Mutating an antibody Fv against a DUF2442 domain-containing protein from Bacteroidota

Target sequence: MGENTRAKDKGEKRKNHQKNVNLQVVTAKWIEGYKIQIGFNDVSQQLVDFGPYLATHSHPYIDPYKELDQFKTFHIDRGNLVWGEDWDMIFPTWKLHRGYL

Starting Fv, numbered sequentially along each chain: VH: EVQLQESGPSLVKPSQTLSLTCSVTGDSVSSESWSWIRKFPGNKLEYMGYIDDDGDTGYHPSLKSRISITRDTSKNQHYLQLSSVTTEDTATYYCANINLEYWGEGTLVTVSA VL: DIVLTQSPATLSVTPGDSVSLSCRASQSVRNFLHWYQQKSHESPRLLIKYVKKLDSGIPSRFSGSGSGTDFTLSINSVETEDFGMYFCQQFKGDIYTFGGGTKLEIK

Structure prediction before any mutation:
């Protein structure tokens, strides 16, 4: 898979066979700051803090989402938690599932 | 504030490898990604490529066979190597962060026999 | 590659004039477009991010507009320090590209 966009650079490790095959995000609710309560198809939940990641990473695709009103525009698309119409910012579902990035 | 400084030879002969160093100072972001850009005579800018905080690189397709960007995080330096240069590679070379917000002063490299 | 075409190539003005510089993309870049200024003997300086967001320390006489494929940098009441080159740059495509530049010079 070619990874030349900022979102692909953000997704660092190329997709491969993950330990949590078919893991999907099914619910996501903003709580406060940069924290989102995330529910998964295995009925588990995690409160994930995106603040530390956003504070230490800079990329033109990511940087708009450091503004809180833009951060809150996340949505679920095909079982992924995504930001932006072109998936500008996305995180591997297994990292969300473990509860930290 | 972040400051970048390019260093390296100003004259390179055709067929040789152009090697430049970017030294980064200032205490801003420890996991930054870095870029190389060049400006040709006639004011044309070309983005050459980047190295990210995990060490992965991306290169301009026209340069992919000749370019290498590397880094030494312990020295806060990253490097450009461009092999098999011709006079068409004469340009001012800049280093910058991936956002192209912080630029070095630039260094003119002339490729001439 | 996404080609950015800037026009005009050169714009000769008197301080106090208001000007607009055009940047046109060969395909949509959304709002993933920045504007840079480069004065003689200096490195490029980021002016405007994401089409219309002024970078820190940039005077309010600079503004940007547009979306998709057509973008404009406007300078209201040009000052002597504004003369130099202006470049647009996109980061939507697989590789960043720059426009050919507009030279703003004193009449």
């Amino acid at each position: 898979m070619g990874e030349n966009t900022r979102a692909k650079d953000k997704g660092e490790k190329r997709k491969n066979h993950q330990k949590n095959v078919n893991l999907q995000v099914v619910t996501a609710k903003w709580i406060e700051g940069y924290k989102i309560q995330i529910g998964f198809n295995d009925v588990s939940q995690q409160l994930v803090d995106f603040g530390p990641y956003l504070a230490t990473h800079s990329h033109p695709y990511i940087d708009p989402y450091k503004e809180l009103d833009q951060f809150k525009t996340f949505h679920i698309d095909r079982g992924n938690l995504v930001w932006g119409e072109d998936w500008d910012m996305i995180f591997p579902t297994w990292k969300l599932h473990r509860g930290y990035l | 504030e972040v400051q970048l400084q390019e260093s390296g030879p100003s004259l390179v002969k055709p067929s040789q490898t152009l090697s430049l160093t970017c030294s980064v100072t200032g205490d801003s972001v420890s996991s930054e990604s870095w870029s190389w850009i060049r400006k040709f005579p006639g004011n044309k800018l070309e983005y050459m490529g980047y190295i990210d905080d995990d060490g992965d690189t991306g290169y301009h397709p026209s340069l992919k066979s000749r370019i290498s960007i590397t880094r030494d995080t312990s020295k806060n330096q990253h490097y450009l190597q461009l092999s098999s240069v011709t006079t068409e590679d004469t340009a001012t070379y800049y280093c910058a962060n991936i956002n192209l917000e912080y630029w070095g002063e630039g260094t003119l490299v002339t490729v001439s026999a | 590659d996404i080609v950015l075409t800037q026009s005009p190539a050169t714009l000769s003005v008197t301080p106090g004039d208001s000007v607009s510089l055009s940047c046109r993309a060969s395909q949509s870049v959304r709002n993933f477009l920045h504007w840079y200024q480069q004065k003689s003997h200096e490195s490029p300086r980021l002016l405007i991010k994401y089409v219309k967001k002024l970078d820190s320390g940039i005077p309010s006489r600079f503004s940007g507009s547009g979306s998709g494929t057509d973008f404009t940098l406007s300078i209201n009441s040009v000052e002597t320090e504004d003369f130099g080159m202006y470049f647009c740059q996109q980061f939507k495509g697989d590789i960043y590209t720059f426009g050919g530049g507009t030279k703003l010079e004193i009449k």

All structures and outcomes here are computed predictions, and none comes from a binding measurement.

Step 1, heavy D54E + light F91Q + light K92Y, is predicted to destabilize the complex greatly. In the parent, light F91 rests against target P60 and Y61, light K92 pairs with target D86, and heavy D54 sits near the like-charged target E12. The variant cannot be placed reliably. Losing a ring and a positive charge together is a plausible cause, and the starting design remains the parent.

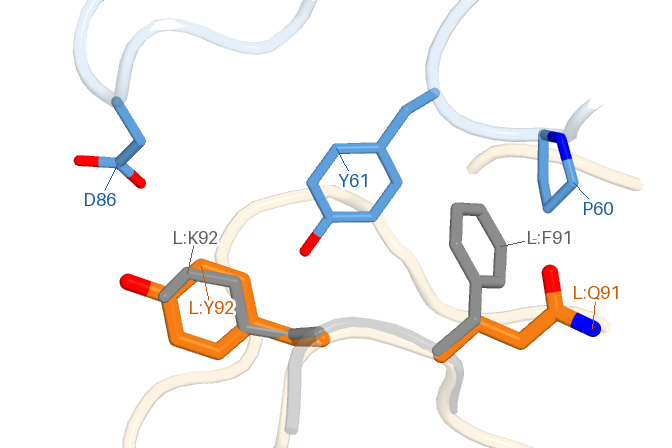
Light F91Q + K92Y overlaid on the parent's pose near target P60, Y61 and D86, with old side chains gray, new ones orange and target residues blue. The close-ups each come from a single predicted structure, whose polar contacts are dashed; the discussion ignores those that don't recur across predictions.

Step 2, heavy S31L + light F91I + light D94L, gives a predicted loss and is dropped. Heavy S31 hydrogen-bonds to the backbone of target T56 in the parent, while light D94 only grazes target T5. Leucine has no hydroxyl, and isoleucine lacks the flat face of light F91. Either could matter, but the new pose is too uncertain to tell.

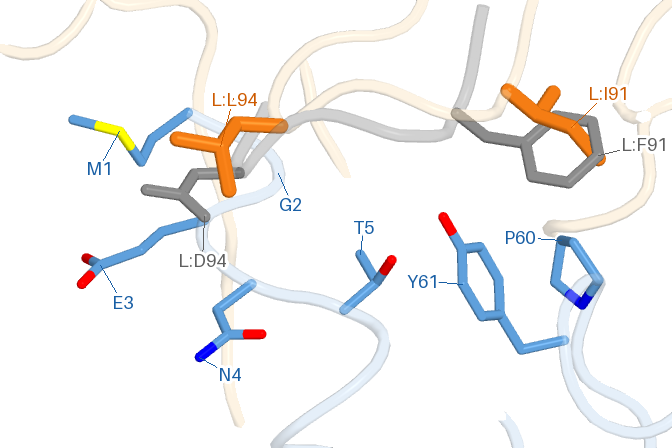
Light D94L + F91I with target M1 through T5, P60 and Y61.

In step 3, heavy S31G + heavy D54S + light K92R, the modelled interaction gets stronger. The pose shifts, and light R92 keeps the backbone hydrogen bond to target Y61 while forming salt bridges with target E85 as well as D86. Arginine's broad charged tip may suit this acidic loop. Heavy S54 removes the possible repulsion with target E12, and heavy G31 gives up the bond to target T56. No mutation earns the credit alone, and all three enter the new parent.

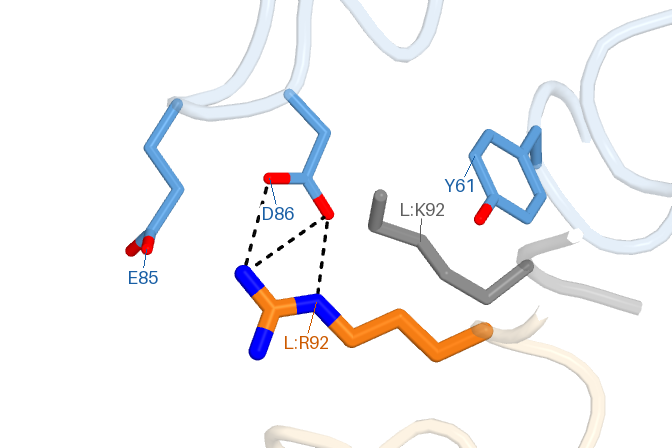
Light K92R beside target Y61, E85 and D86.

Step 4, heavy G58S + light R30I + light F32L, brings a large predicted loss. The parent's light R30 lies along target E85 and forms salt bridges with D86 and D88, and light F32 meets target Y61 and D88. Heavy G58 has no lasting contact. No dependable pose emerges, perhaps because isoleucine cannot answer the acidic loop and leucine covers less of it. The parent stays.

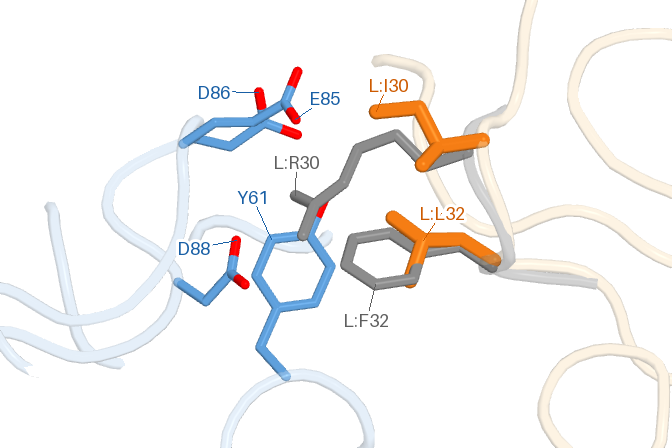
Light R30I + F32L superimposed on the parent's pose, with target Y61, E85, D86 and D88.

Step 5, heavy V29I + heavy S30N + heavy S54L, leaves predicted binding essentially unchanged. Heavy S30 only brushes target T56 and H57, the other two positions have no steady contact, and none of the replacements engages the target. These sites seem to tolerate the substitutions without benefiting, so they are not carried forward.

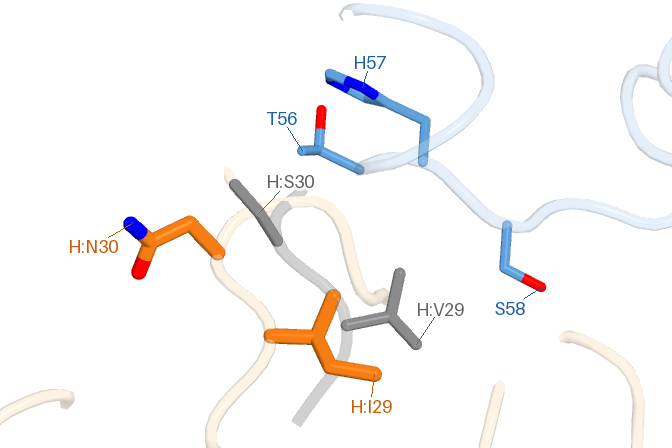
Heavy S30N + V29I near target T56, H57 and S58.

Step 6, heavy G58F + light Y50R + light R92I, is predicted to diminish binding sharply. Light Y50 in the parent hydrogen-bonds to the backbone of target P60 and lies against P60 and P64, the kind of surface that aromatic rings suit. The variant loses that ring and the charge of light R92, and adds bulk at heavy 58, away from the contacts. Its placement is unresolved, and it is discarded.

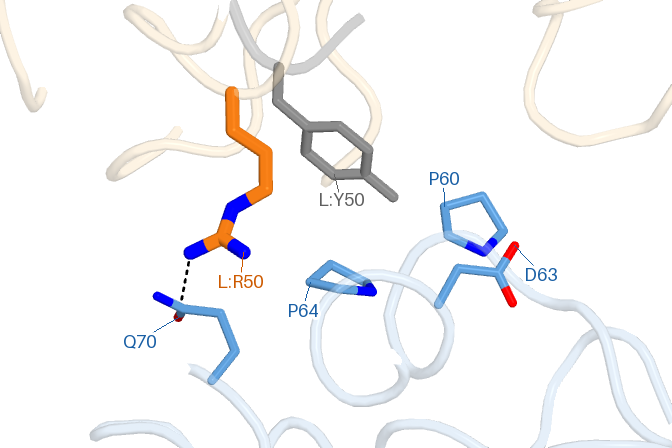
Light Y50R with target P60, D63, P64 and Q70.

Step 7, heavy V29Q + heavy G31W + heavy Y50N, is predicted to stabilize the complex. Where glycine hardly reached target T56, heavy W31 hydrogen-bonds to its backbone and spreads across target T56, H57 and S58. Heavy Q29 stays clear of the target, and heavy N50 loses the tyrosine's contact with target M1. Tryptophan, with its broad surface and hydrogen-bond donor, is the likeliest contributor, though it is not tested alone and the pose also moves. This variant becomes the parent.

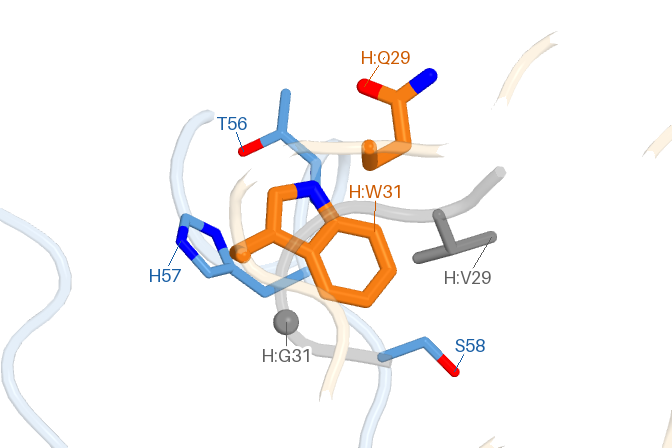
Heavy G31W + V29Q beside target T56, H57 and S58.

With step 8, heavy D52R + heavy D53N + light R92I, the modelled interaction gets much weaker. The parent's heavy D52 hydrogen-bonds to target N4, while heavy D53 has no regular partner. The variant reverses the charge at heavy 52 and removes the charge that pairs light R92 with target E85 and D86. Without a trustworthy pose these effects cannot be separated, and the parent is retained.

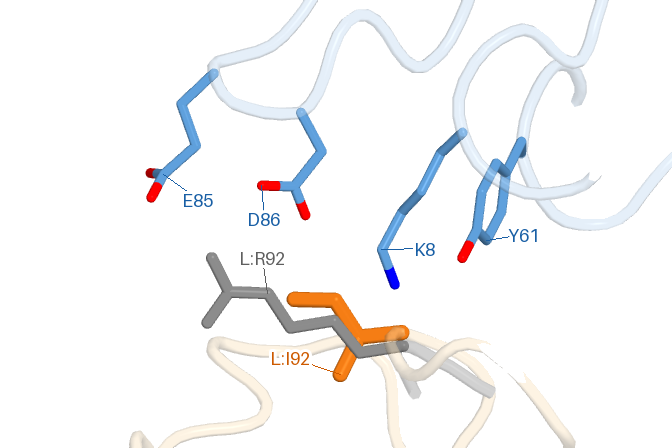
Light R92I laid onto the parent's pose near target K8, Y61, E85 and D86.

Step 9, heavy S54N + heavy I98L + light F32L, is predicted to destabilize the complex severely. Heavy L98 touches target H59 and P60 as isoleucine did, and heavy N54 remains out of contact. Light L32 keeps target Y61 but loses D88. As the pose shifts, light F91 stops packing against target Y61, although heavy N99 picks up target P60. The light F32 ring may help seat the target's tyrosine, though heavy I98L could also contribute. Nothing is kept.

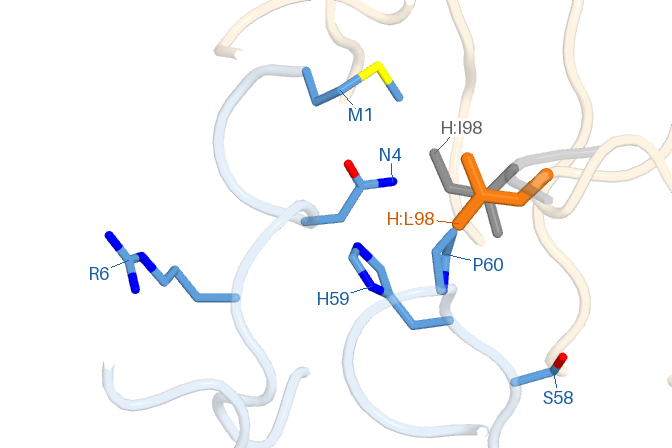
Heavy I98L with target M1, N4, R6, S58, H59 and P60.

A predicted loss follows in step 10, heavy N50P + heavy D53M + heavy T57N. None of these positions holds the target steadily in the parent, and afterwards heavy M53 merely skims target N4. The contacts do not explain the result. Proline might distort the strand leading into CDR-H2, which would fit the shifted pose. The parent stands.

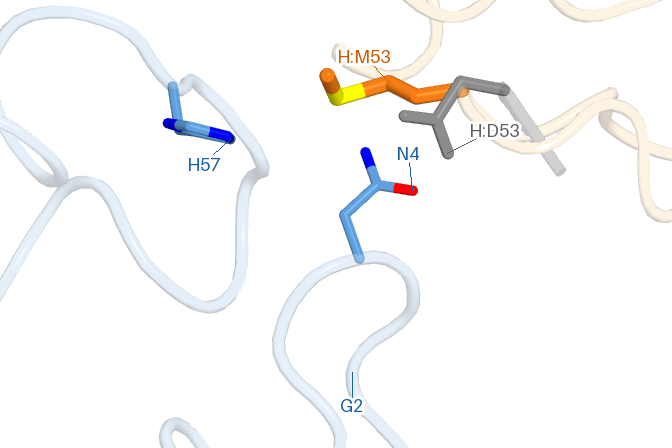
Heavy D53M near target G2, N4 and H57.

Step 11, heavy D52G + light F91L + light R92K, is predicted to diminish binding greatly. Heavy G52 loses the hydrogen bond to target N4, and light L91 keeps target P60 but lets go of Y61. Light K92 bonds to Y61 through its backbone, yet makes neither of arginine's salt bridges. The pose moves, and heavy W31 loses its bond to target T56 while heavy N99 gains contact with target P60. Lysine did reach target D86 in the starting design, so its reach probably depends on the surrounding fit. The variant is set aside.

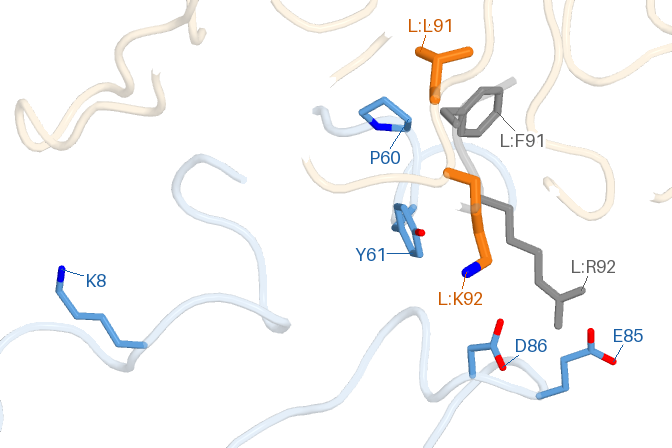
Light R92K + F91L with target K8, P60, Y61, E85 and D86.

For step 12, heavy W31K + light F32L + light Y50A, the predicted loss is large. Three aromatic rings disappear at once: heavy W31 from target T56 through S58, light F32 from target Y61 and D88, and light Y50 from target P60 and P64. Flexible or smaller side chains presumably cannot cover the same surface. The variant finds no convincing pose, and the parent is unchanged.

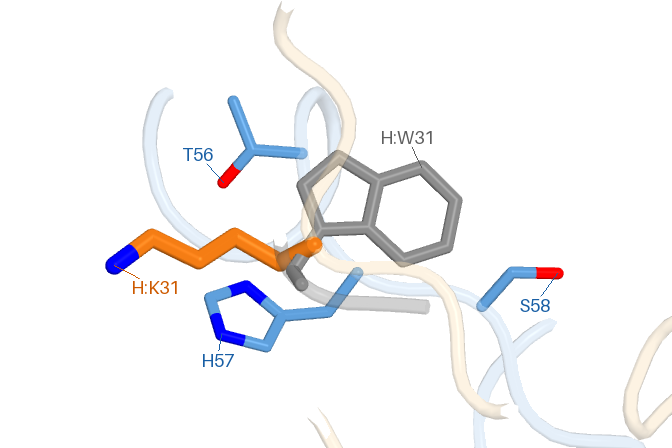
Heavy W31K beside target T56, H57 and S58.

Step 13, light F32N + light R92L + light G93N, makes the modelled interaction far weaker. Light G93 has only a glancing contact with target Y61, but light F32 and R92 together face target Y61 and the acidic loop. The new contacts cannot be established. Losing the ring and the charge is a reasonable explanation, consistent with earlier steps, and the mutations are dropped.

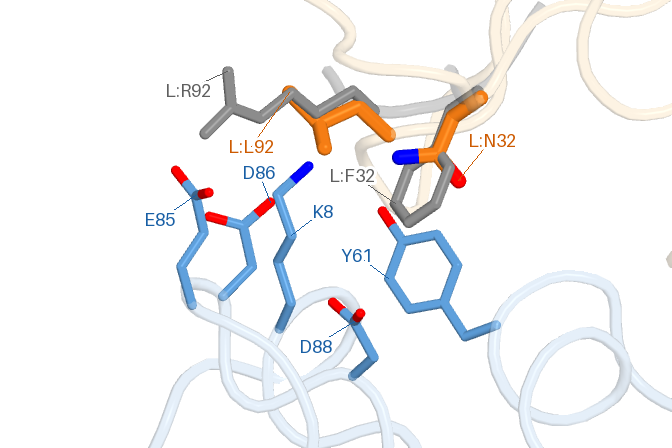
Light R92L + F32N overlaid on the parent's pose, with target K8, Y61, E85, D86 and D88.

Step 14, heavy D52Y + light Y50K + light F91N, is predicted to destabilize the complex strongly. It replaces the aspartate bonded to target N4 with a bulky ring, and removes the light-chain rings that meet target P60, Y61 and P64. Lysine and asparagine probably make poor substitutes against those cyclic side chains, although the pose is too doubtful to confirm this. The parent carries on.

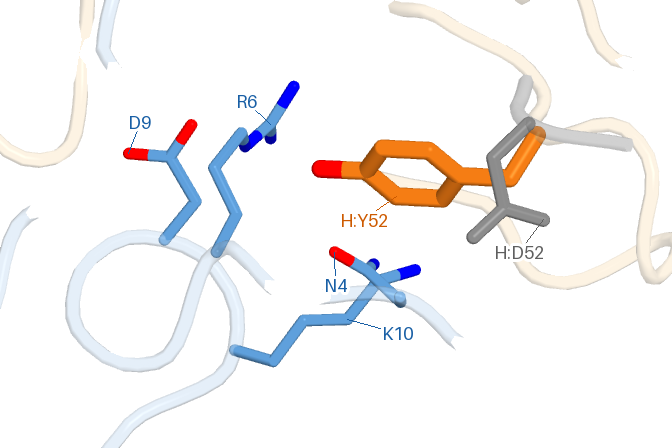
Heavy D52Y placed on the parent's pose near target N4, R6, D9 and K10.

Step 15, heavy Q29V + heavy W31S + heavy N99T, is predicted to diminish binding. Heavy V29 makes no steady contact, and heavy S31 only grazes target T56. Heavy T99 lies against target H59 and P60 but lacks asparagine's hydrogen bonds to target S58 and D63. In the shifted pose light Y96 reaches target T5, which apparently does not make up for the lost tryptophan surface and amide bonds. The parent is kept.

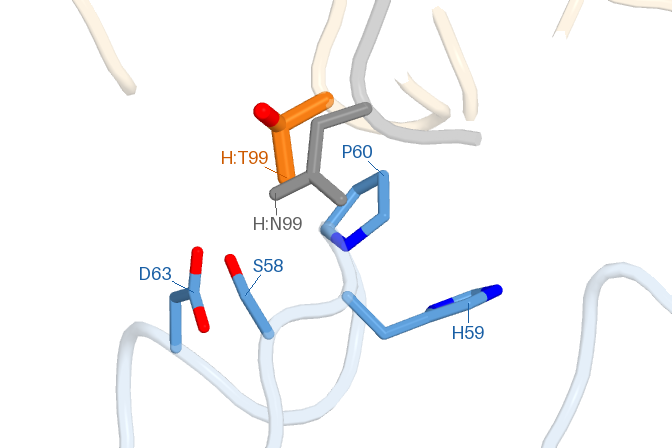
Heavy N99T with target S58, H59, P60 and D63.

The best design overall comes from step 7. It carries heavy V29Q + S31W + Y50N + D54S and light K92R, and shows a large predicted gain over the start, with a moderately confident interface.

Final Fv: VH: EVQLQESGPSLVKPSQTLSLTCSVTGDSQSWESWSWIRKFPGNKLEYMGNIDDSGDTGYHPSLKSRISITRDTSKNQHYLQLSSVTTEDTATYYCANINLEYWGEGTLVTVSA VL: DIVLTQSPATLSVTPGDSVSLSCRASQSVRNFLHWYQQKSHESPRLLIKYVKKLDSGIPSRFSGSGSGTDFTLSINSVETEDFGMYFCQQFRGDIYTFGGGTKLEIK

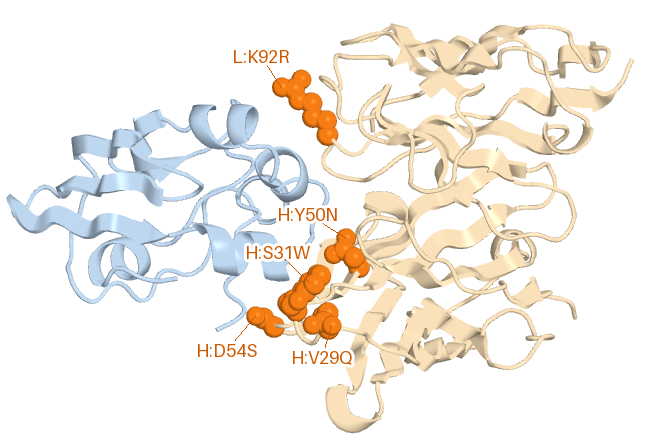
The whole final complex, with the target pale blue, the binder pale orange and side chains that differ from the start as orange spheres.

The predictions favor a binder that covers the target's T56 to P64 stretch with rings and a few hydrogen bonds. Heavy 31 does best as tryptophan over target T56, H57 and S58. Heavy I98 supplies a nonpolar surface for target H59 and P60, and the heavy N99 amide bonds to target S58 and D63. Light F32 and F91 meet target Y61, while light Y50 meets target P60 and P64.

Around this core, the models favor arginines at light 30 and 92 for target E85, D86 and D88, and retain light K53 opposite target E67 and heavy D52 against target N4. Heavy E101 remains near the like-charged target D63, and no step tests changing it.

The predictions argue against replacing the light-chain rings with aliphatic or polar side chains, removing positive charge opposite the acidic loop, or giving up heavy D52 or N99. Since every step changes three residues, these preferences are inferred from combinations rather than isolated effects.